# Designing a minibinder against a DUF3343 domain

The target is a DUF3343 domain-containing protein from Eubacteriales.

Target sequence: MERTEFYVISFENTHSAMEAQKILRPRYSITVIPTLREVSQSCGISVMLPPMDQQEAITAANSLGMEKGMFQLYFAKGDKNHRQVEAIQI

Starting binder: MRRYIELFERILFLLSPAYRDQVRAAIDWIIEQASDDEEDLDRYISNVVEYIIEQMKESGDTTMDFDEKVRRRLRRIVREYIREKRNQ

Folding the sequences together gives this model.
């Protein structure tokens, strides 16, 4: 089933992505995905959040307790051929 | 003809169970959600390979040097795994 809207967190490096997985996994039904081509972050692995609203996504991202430069929250919408990605200020 | 499925599953058993599941989910995403562009596919495969390498380093009991030759072999294994999965 194709999701057309989701929040995704990208990371500065793979170590941070792996740590985020450990922090978020007990609380959220996350899915690891390769970083979307529309995202210009350096790490190639991102964490897709389960369906939720924007405030819930902001709360999840902030629960990581990481320095601001280590992660970024995005909202993705559209199908695989026409996806738009918006950075969300947290 | 299912040689790479078996080979990749053996590689996954080097990872903790949670990491195995996450790598499978990432590859399932590629199979279902990647565009038909070969450059996108290659980029996503490289990203998953780096993810696998970092998990192997964290799991600990390896003195393996993860040089470019190892990376090329892992990329080929993942690429062939995806091709075999798409033909199921």
């Amino acid at each position: 089933m194709e999701r057309t809207e989701f929040y995704v967190i990208s990371f500065e490096n793979t170590h941070s992505a792996m740590e985020a997985q450990k922090i978020l996994r007990p609380r959220y039904s996350i899915t690891v995905i390769p970083t979307l081509r529309e995202v210009s972050q350096s790490c190639g692995i991102s964490v897709m959040l389960p369906p939720m609203d924007q405030q819930e996504a902001i709360t999840a991202a902030n629960s990581l307790g990481m320095e601001k430069g280590m992660f970024q929250l995005y909202f993705a919408k559209g199908d695989k051929n026409h996806r738009q990605v918006e950075a969300i200020q947290i | 003809m299912r040689r790479y499925i078996e080979l990749f599953e053996r590689i996954l058993f080097l990872l903790s169970p949670a990491y195995r599941d996450q790598v499978r989910a990432a590859i399932d995403w590629i199979i279902e959600q990647a565009s038909d562009d070969e450059e996108d596919l290659d980029r996503y495969i490289s990203n998953v390979v780096e993810y696998i390498i970092e998990q192997m380093k964290e799991s600990g009991d390896t003195t393996m040097d993860f040089d470019e030759k190892v990376r090329r072999r892992l990329r080929r294994i993942v690429r062939e795994y995806i091709r075999e999965k798409r033909n199921q």

Every structure and binding outcome here is a computed prediction, and none has been measured.

1. Binder edit Q33→D leaves predicted binding about level with the starting design, the first incumbent. Q33, in the binder's second helix, rests against target E2, whereas the shorter aspartate only grazes target M1, E2, K80 and R83. Binder D36 gains a salt bridge to target K80, but the exchange brings no net benefit and the edit is dropped.

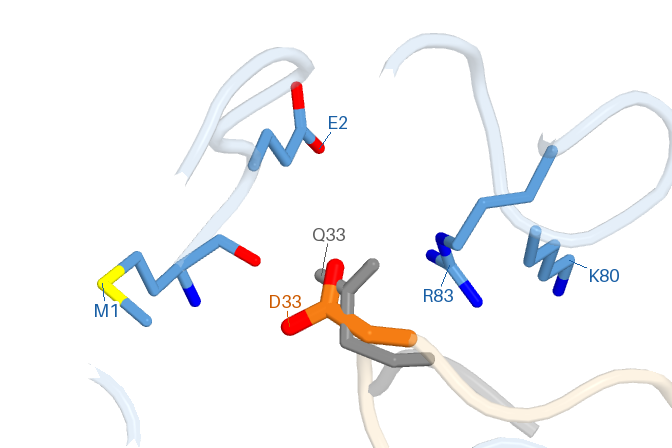
Q33→D beside target M1, E2, K80 and R83, with the old side chain gray, the new one orange and target residues blue. These views use one predicted model apiece and draw its polar contacts as dashes; the discussion ignores those that don't recur across predictions.

2. Together, A26→S and Y44→A are expected to make a tighter binder than the incumbent. In helix 2, serine replaces alanine's packing on target V32 with a hydrogen bond to that residue's backbone, a plausible use of a small hydroxyl beside a strand. In helix 3, alanine keeps the tyrosine's contact with target P34 but gives up its hydrogen bond to the backbone of target R37. Binder V48 now reaches target P34 and binder E54 reaches target M18, while binder Q22 stops packing on target V32. Neither edit can be credited alone, and both pass into the new incumbent.

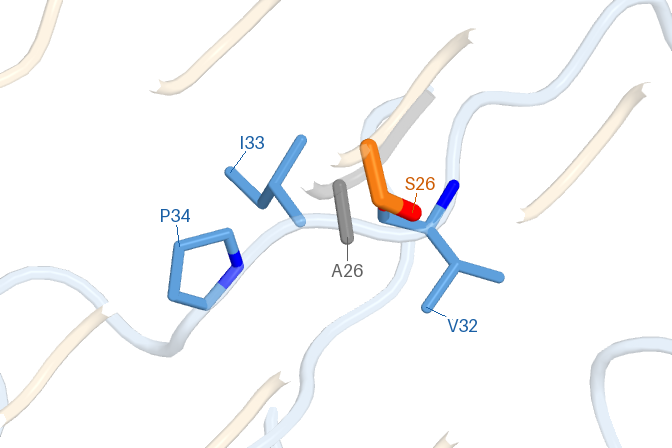
A26→S with target V32, I33 and P34.

3. According to the model, D40→E leaves binding essentially unaffected. The longer acid, in helix 3, still lies against target R37 but no longer forms a salt bridge with it, which suggests that this charge pair is dispensable. The incumbent keeps D40.

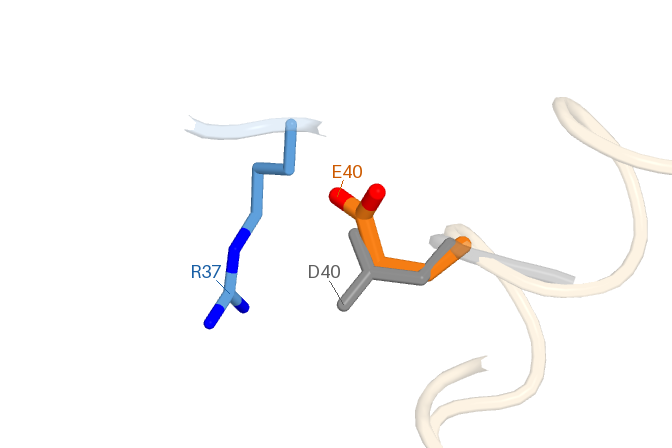
D40→E with target R37.

4. For E54→Y with Q55→W, the prediction is greatly weakened binding. Both original helix 3 residues lie against target M18. The variant has no reliable docked arrangement, so its contacts cannot be read. Neighbouring aromatic rings may be too bulky here, although either edit could be responsible. Both are discarded.

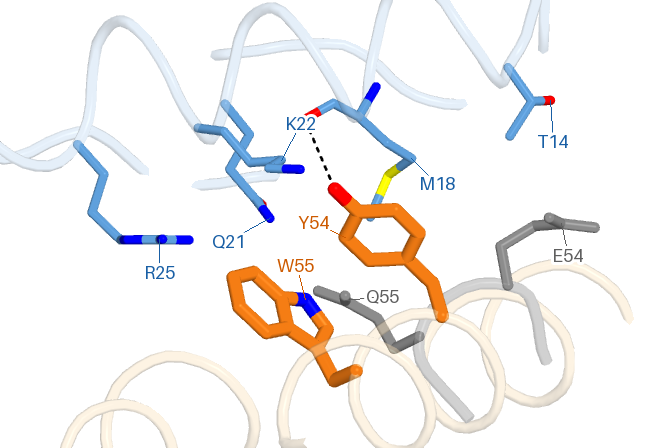
E54→Y and Q55→W with target T14, M18, Q21, K22 and R25.

5. With Q33→N and N47→K, the binder is predicted to bind more tightly than the incumbent. Binder position 33 remains at the fringe, close to target E2, R3, K80 and R83. In helix 3, N47 touches target G44 and hydrogen-bonds to its backbone. Lysine keeps the touch, extends across target P34 and bonds to the backbone of target T35 instead. Its long hydrocarbon stem and terminal amine seem suited to this mixed surface, though the edit is not tested alone. This variant becomes the incumbent.

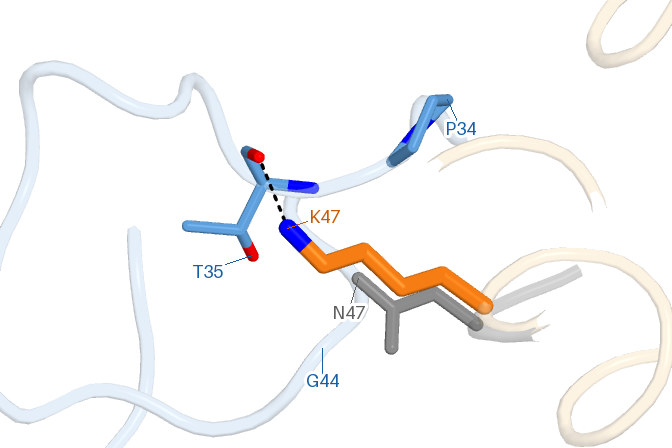
N47→K with target P34, T35 and G44.

6. In the model, E32→K with A34→L decreases binding. Before and after, binder position 32 in helix 2 only brushes target M1 and E2, and loop position 34 only brushes target K80. The losses lie elsewhere, as binder D36, V48 and Q55 part from target K80, P34 and M18, respectively. A shift in the binder's seating may be involved, but the edited residues' own contacts offer no explanation. The incumbent stands.

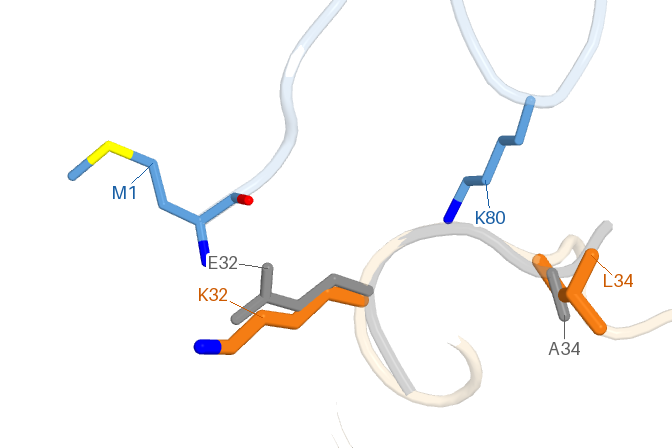
E32→K and A34→L with target M1 and K80.

7. The predicted result of A18→G is little change from the incumbent. Alanine and glycine alike make only glancing contact with target R25 from helix 2, and binder Q22 now settles against that arginine. The methyl group appears to contribute little, and the edit is not retained.

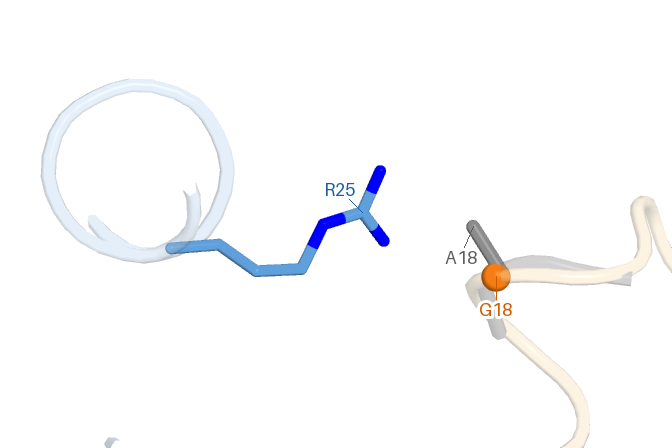
A18→G with target R25.

8. A34→Q is expected to make the binder neither tighter nor looser. The loop glutamine stays marginal, near target K80 and P34. Its binder neighbour N33 gains packing on target E2 and hydrogen bonds with target R3 and R83. Polar contacts at an exposed rim compete with water, which may be why these add so little. A34 stays.

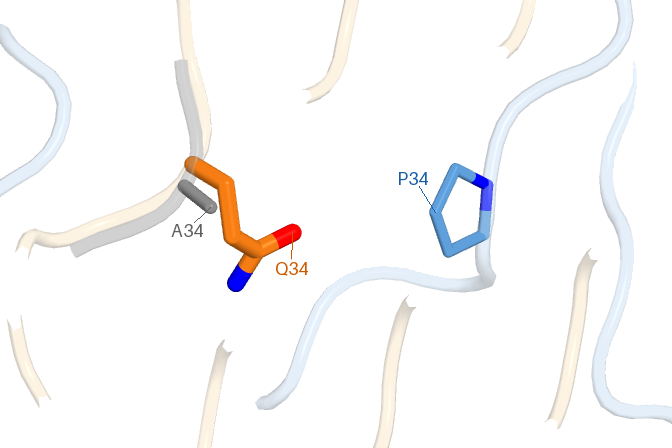
A34→Q with target P34.

9. According to the model, Y51→V sharply decreases binding. From helix 3, the tyrosine covers target M18, Q21, V32 and I45 and hydrogen-bonds to that glutamine, whereas valine reaches only target G44 and I45. Binder E54 and Q55 also lose target M18, and binder D40 stops packing on target R37. New contacts from binder Y19, Q22 and R43 do not compensate. This isolated edit suggests that the large ring is an anchor, joining the target's helix and strands in a way valine cannot. Y51 is kept.

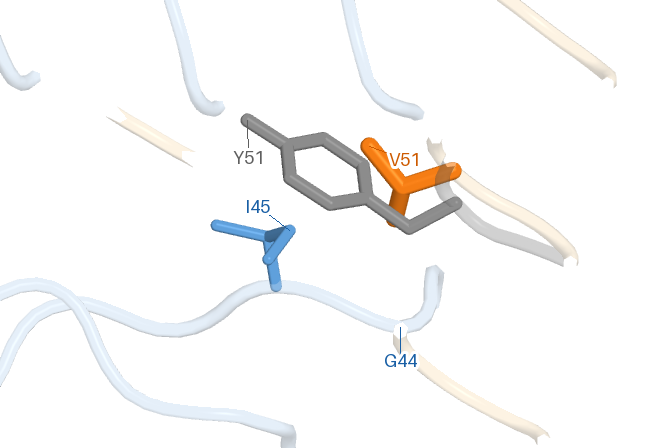
Y51→V with target G44 and I45, the old binder laid onto the new pose.

10. With Q22→Y, predicted binding is about the same as the incumbent's. The helix 2 glutamine hydrogen-bonds to the backbone of target I30 and V32. Tyrosine lies against target Q21 and R25 instead, and binder Y51 loses its packing on target Q21. One kind of contact apparently substitutes for another, and the edit is set aside.

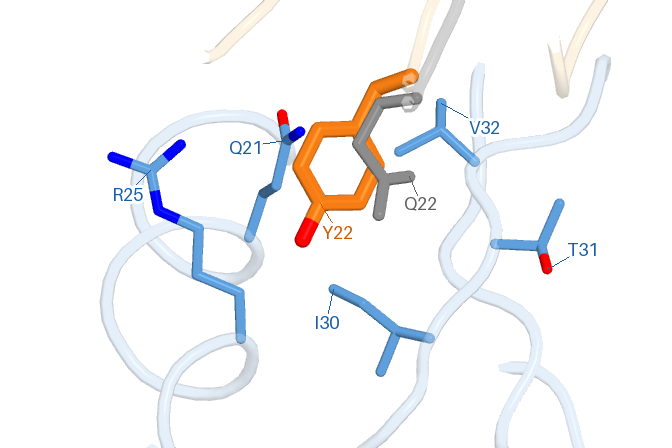
Q22→Y with target Q21, R25, I30, T31 and V32.

11. Q22→W combined with S35→D is predicted to give a much looser binder. In the incumbent, Q22 bonds to the backbone of target I30 and V32, while loop residue S35 skims target K80 and N81. The model cannot place the variant with confidence. Because tyrosine is tolerated at binder position 22, an aromatic ring as such is an unlikely cause, but tryptophan's greater size and the loop edit both remain candidates. Neither is kept.

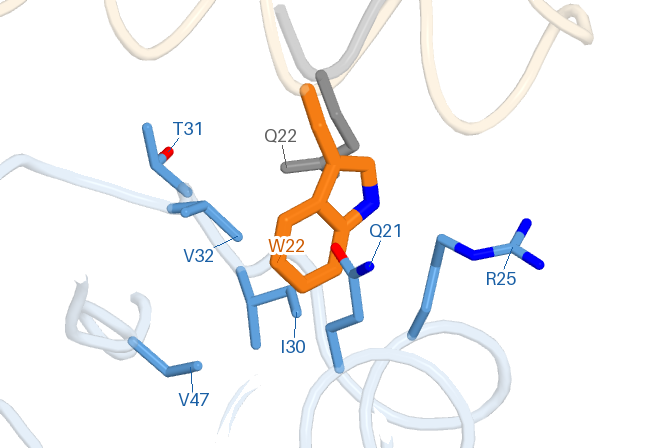
Q22→W with target Q21, R25, I30, T31, V32 and V47, the variant laid onto the earlier design's pose.

12. In the model, A44→M has no clear effect on binding. Methionine rests on target P34 as alanine does, so this helix 3 site can accept a longer, flexible chain. Binder N33 and R43 gain hydrogen bonds to target R83 and the T35 backbone. In exchange, binder K47 loses its bond to that backbone, binder V48 leaves target P34, and binder D36 loses its salt bridge to target K80. The incumbent keeps alanine.

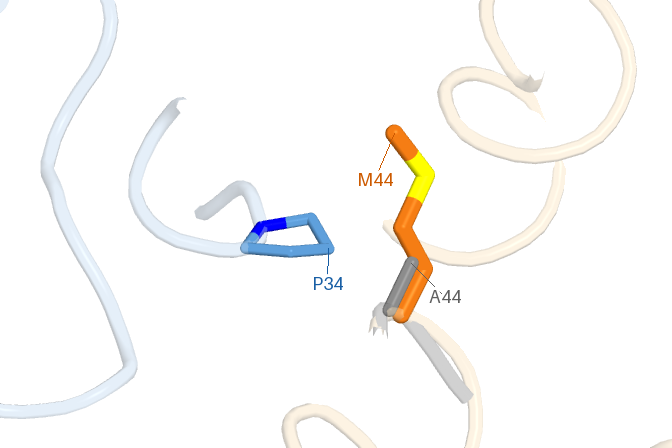
A44→M with target P34.

13. For Y19→N with Q22→F, the prediction is binding comparable to the incumbent's. Binder position 19, in helix 2, trades packing on target Q21 for a hydrogen bond to target R25. Phenylalanine gives up the glutamine's backbone bonds to lie against target R25 and I30, and binder Y51 again stops packing on target Q21. This edge seems to accept either polar or nonpolar partners. The pair is dropped.

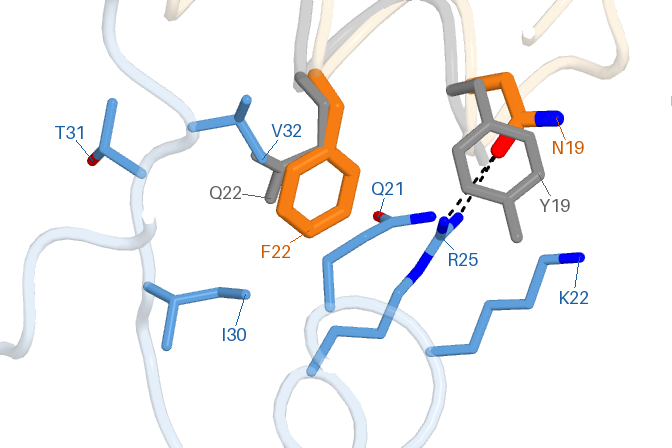
Q22→F and Y19→N with target Q21, K22, R25, I30, T31 and V32.

14. I30→F with S35→Q is expected to loosen binding considerably. Phenylalanine, in helix 2, still touches target P34, but binder W29 and V48 no longer do. The loop glutamine leaves the vicinity of target K80 and N81 to hydrogen-bond with target R37. Binder D37 gains a salt bridge to that arginine, while binder D36 loses its own to target K80. The ring may crowd its neighbours off the proline, yet the other variant that replaces binder S35 also fares poorly, so the cause remains open. Both edits are rejected.

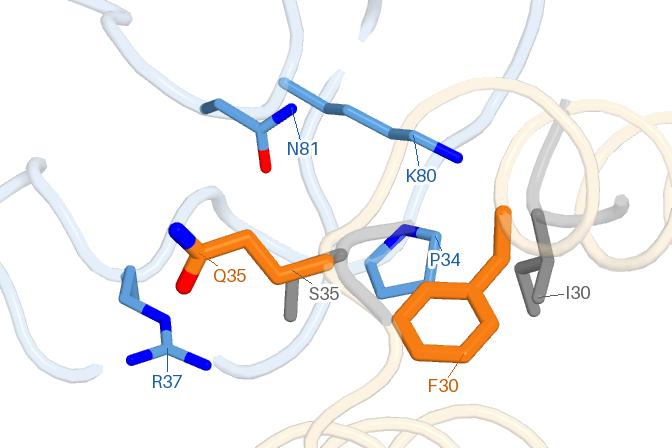
S35→Q and I30→F with target P34, R37, K80 and N81.

15. According to the model, D40→Y with A44→T greatly decreases binding. Tyrosine touches target R37 without a salt bridge, and threonine still meets target P34. However, binder K47 and V48 both leave that proline, and the lysine loses its bond to the target T35 backbone. The earlier glutamate and methionine variants argue against the missing bridge or simple size at position 44 as the whole cause. The ring's bulk or threonine's branching may unsettle helix 3. The incumbent stands.

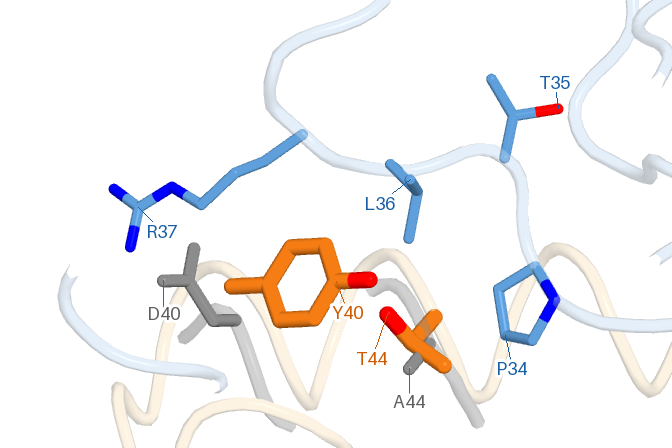
D40→Y and A44→T with target P34, T35, L36 and R37.

16. Predicted binding is weaker with N33→E. Where asparagine stays at the fringe, glutamate forms a salt bridge with target R83 but also presses against the like-charged target E2. Binder D36 loses its bridge to target K80, and binder Y51 its packing on target Q21. Repulsion is a plausible cause, and the shorter aspartate tolerated earlier only grazes target E2. N33 is retained.

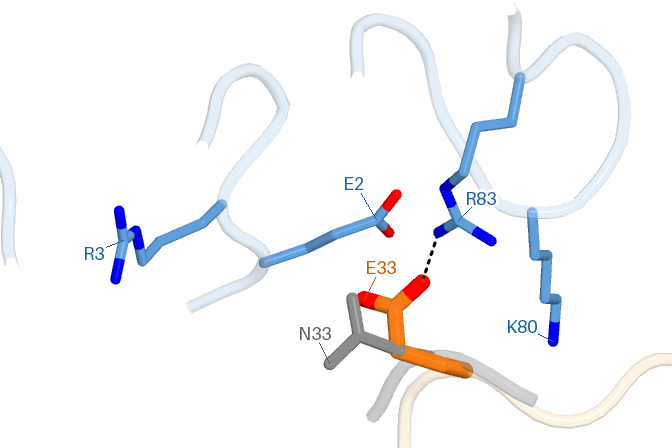
N33→E with target E2, R3, K80 and R83.

17. Q55→L is predicted to make a tighter binder than the incumbent. Both residues lie against target M18 from helix 3, but leucine offers the methionine a wholly nonpolar surface, which probably suits it better than an amide does. Binder Y19 gains a hydrogen bond to target Q21 and packing on target R25, while binder Y51 and E58 stop packing on target Q21 and M18, respectively. The edit is carried into the new incumbent.

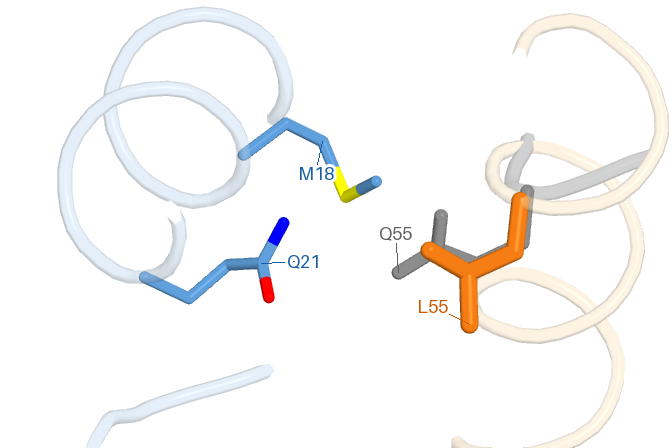
Q55→L with target M18 and Q21.

18. In the model, Y19→F with E58→Q leaves binding roughly unaffected. Lacking the hydroxyl, binder position 19 loses its hydrogen bond to target Q21 and only brushes that residue and target R25. In helix 3, the salt bridge from binder E58 to target K22 becomes a neutral hydrogen bond. Binder E32 also picks up target M1. Neither the hydroxyl nor the charge appears essential, and the incumbent is unchanged.

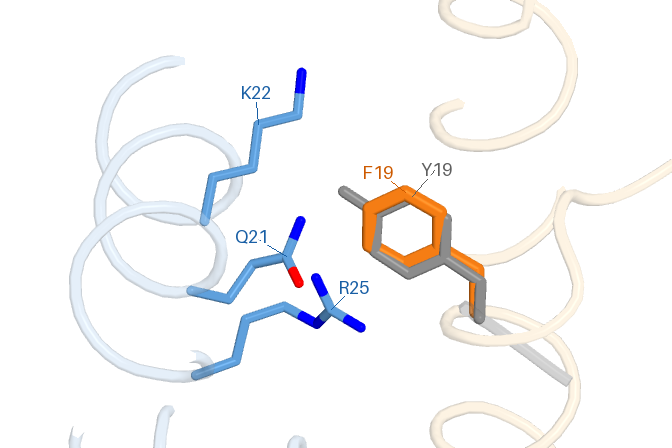
Y19→F with target Q21, K22 and R25.

19. For Q22→L with A34→G, the prediction is about equal binding. Binder Q22 has only slight contact with target I30 and V32 in this incumbent. Leucine rests on target R25, while binder Y19 loses both that residue and target Q21, an apparently even trade. Glycine, like alanine, stays marginal near target K80. The edits are not adopted.

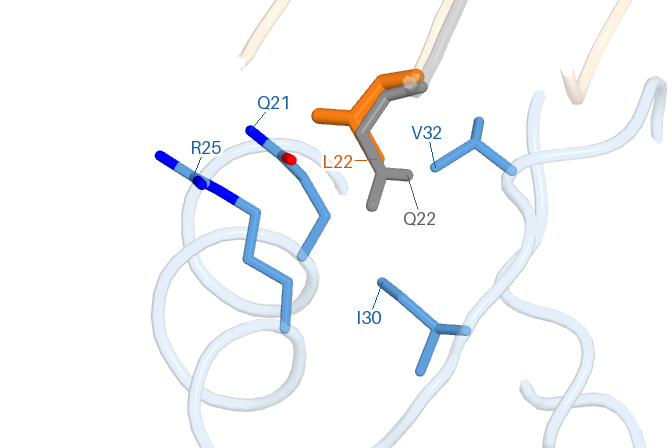
Q22→L with target Q21, R25, I30 and V32.

The best design overall is the variant from paragraph 17, which carries A26→S, Q33→N, Y44→A, N47→K and Q55→L. It is predicted to bind far better than the starting design, and its interface is modelled with confidence.

Final binder: MRRYIELFERILFLLSPAYRDQVRASIDWIIENASDDEEDLDRAISKVVEYIIELMKESGDTTMDFDEKVRRRLRRIVREYIREKRNQ

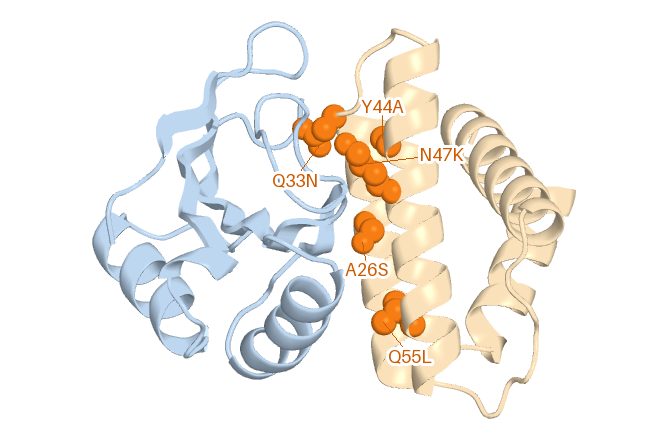
The final complex, with the target pale blue, the binder pale orange and side chains that differ from the start shown as orange spheres.

The predictions favor a binder that covers two largely nonpolar patches of this target. At target M18, V32 and I45, they favor a large ring at binder position 51, where tyrosine also bonds to target Q21, with leucine at 55 beside the methionine. Around target P34, they favor a close fit from binder W29, I30, V48 and alanine or methionine at 44. Serine at binder position 26 and lysine at 47, each introduced with a partner edit, supply hydrogen bonds to the target backbone at V32 and T35.

The rim is more permissive in the model. Binder positions 18, 19, 22 and 34 accept substitutions, and the salt bridges from binder D36, D40 and E58 can each be lost without a clear predicted cost. The predictions argue against shrinking binder Y51 to valine or placing glutamate at binder position 33, beside target E2. They also disfavor the pairs E54→Y with Q55→W, E32→K with A34→L, D40→Y with A44→T, and S35 replacements combined with Q22→W or I30→F, although the responsible edit in each remains unknown.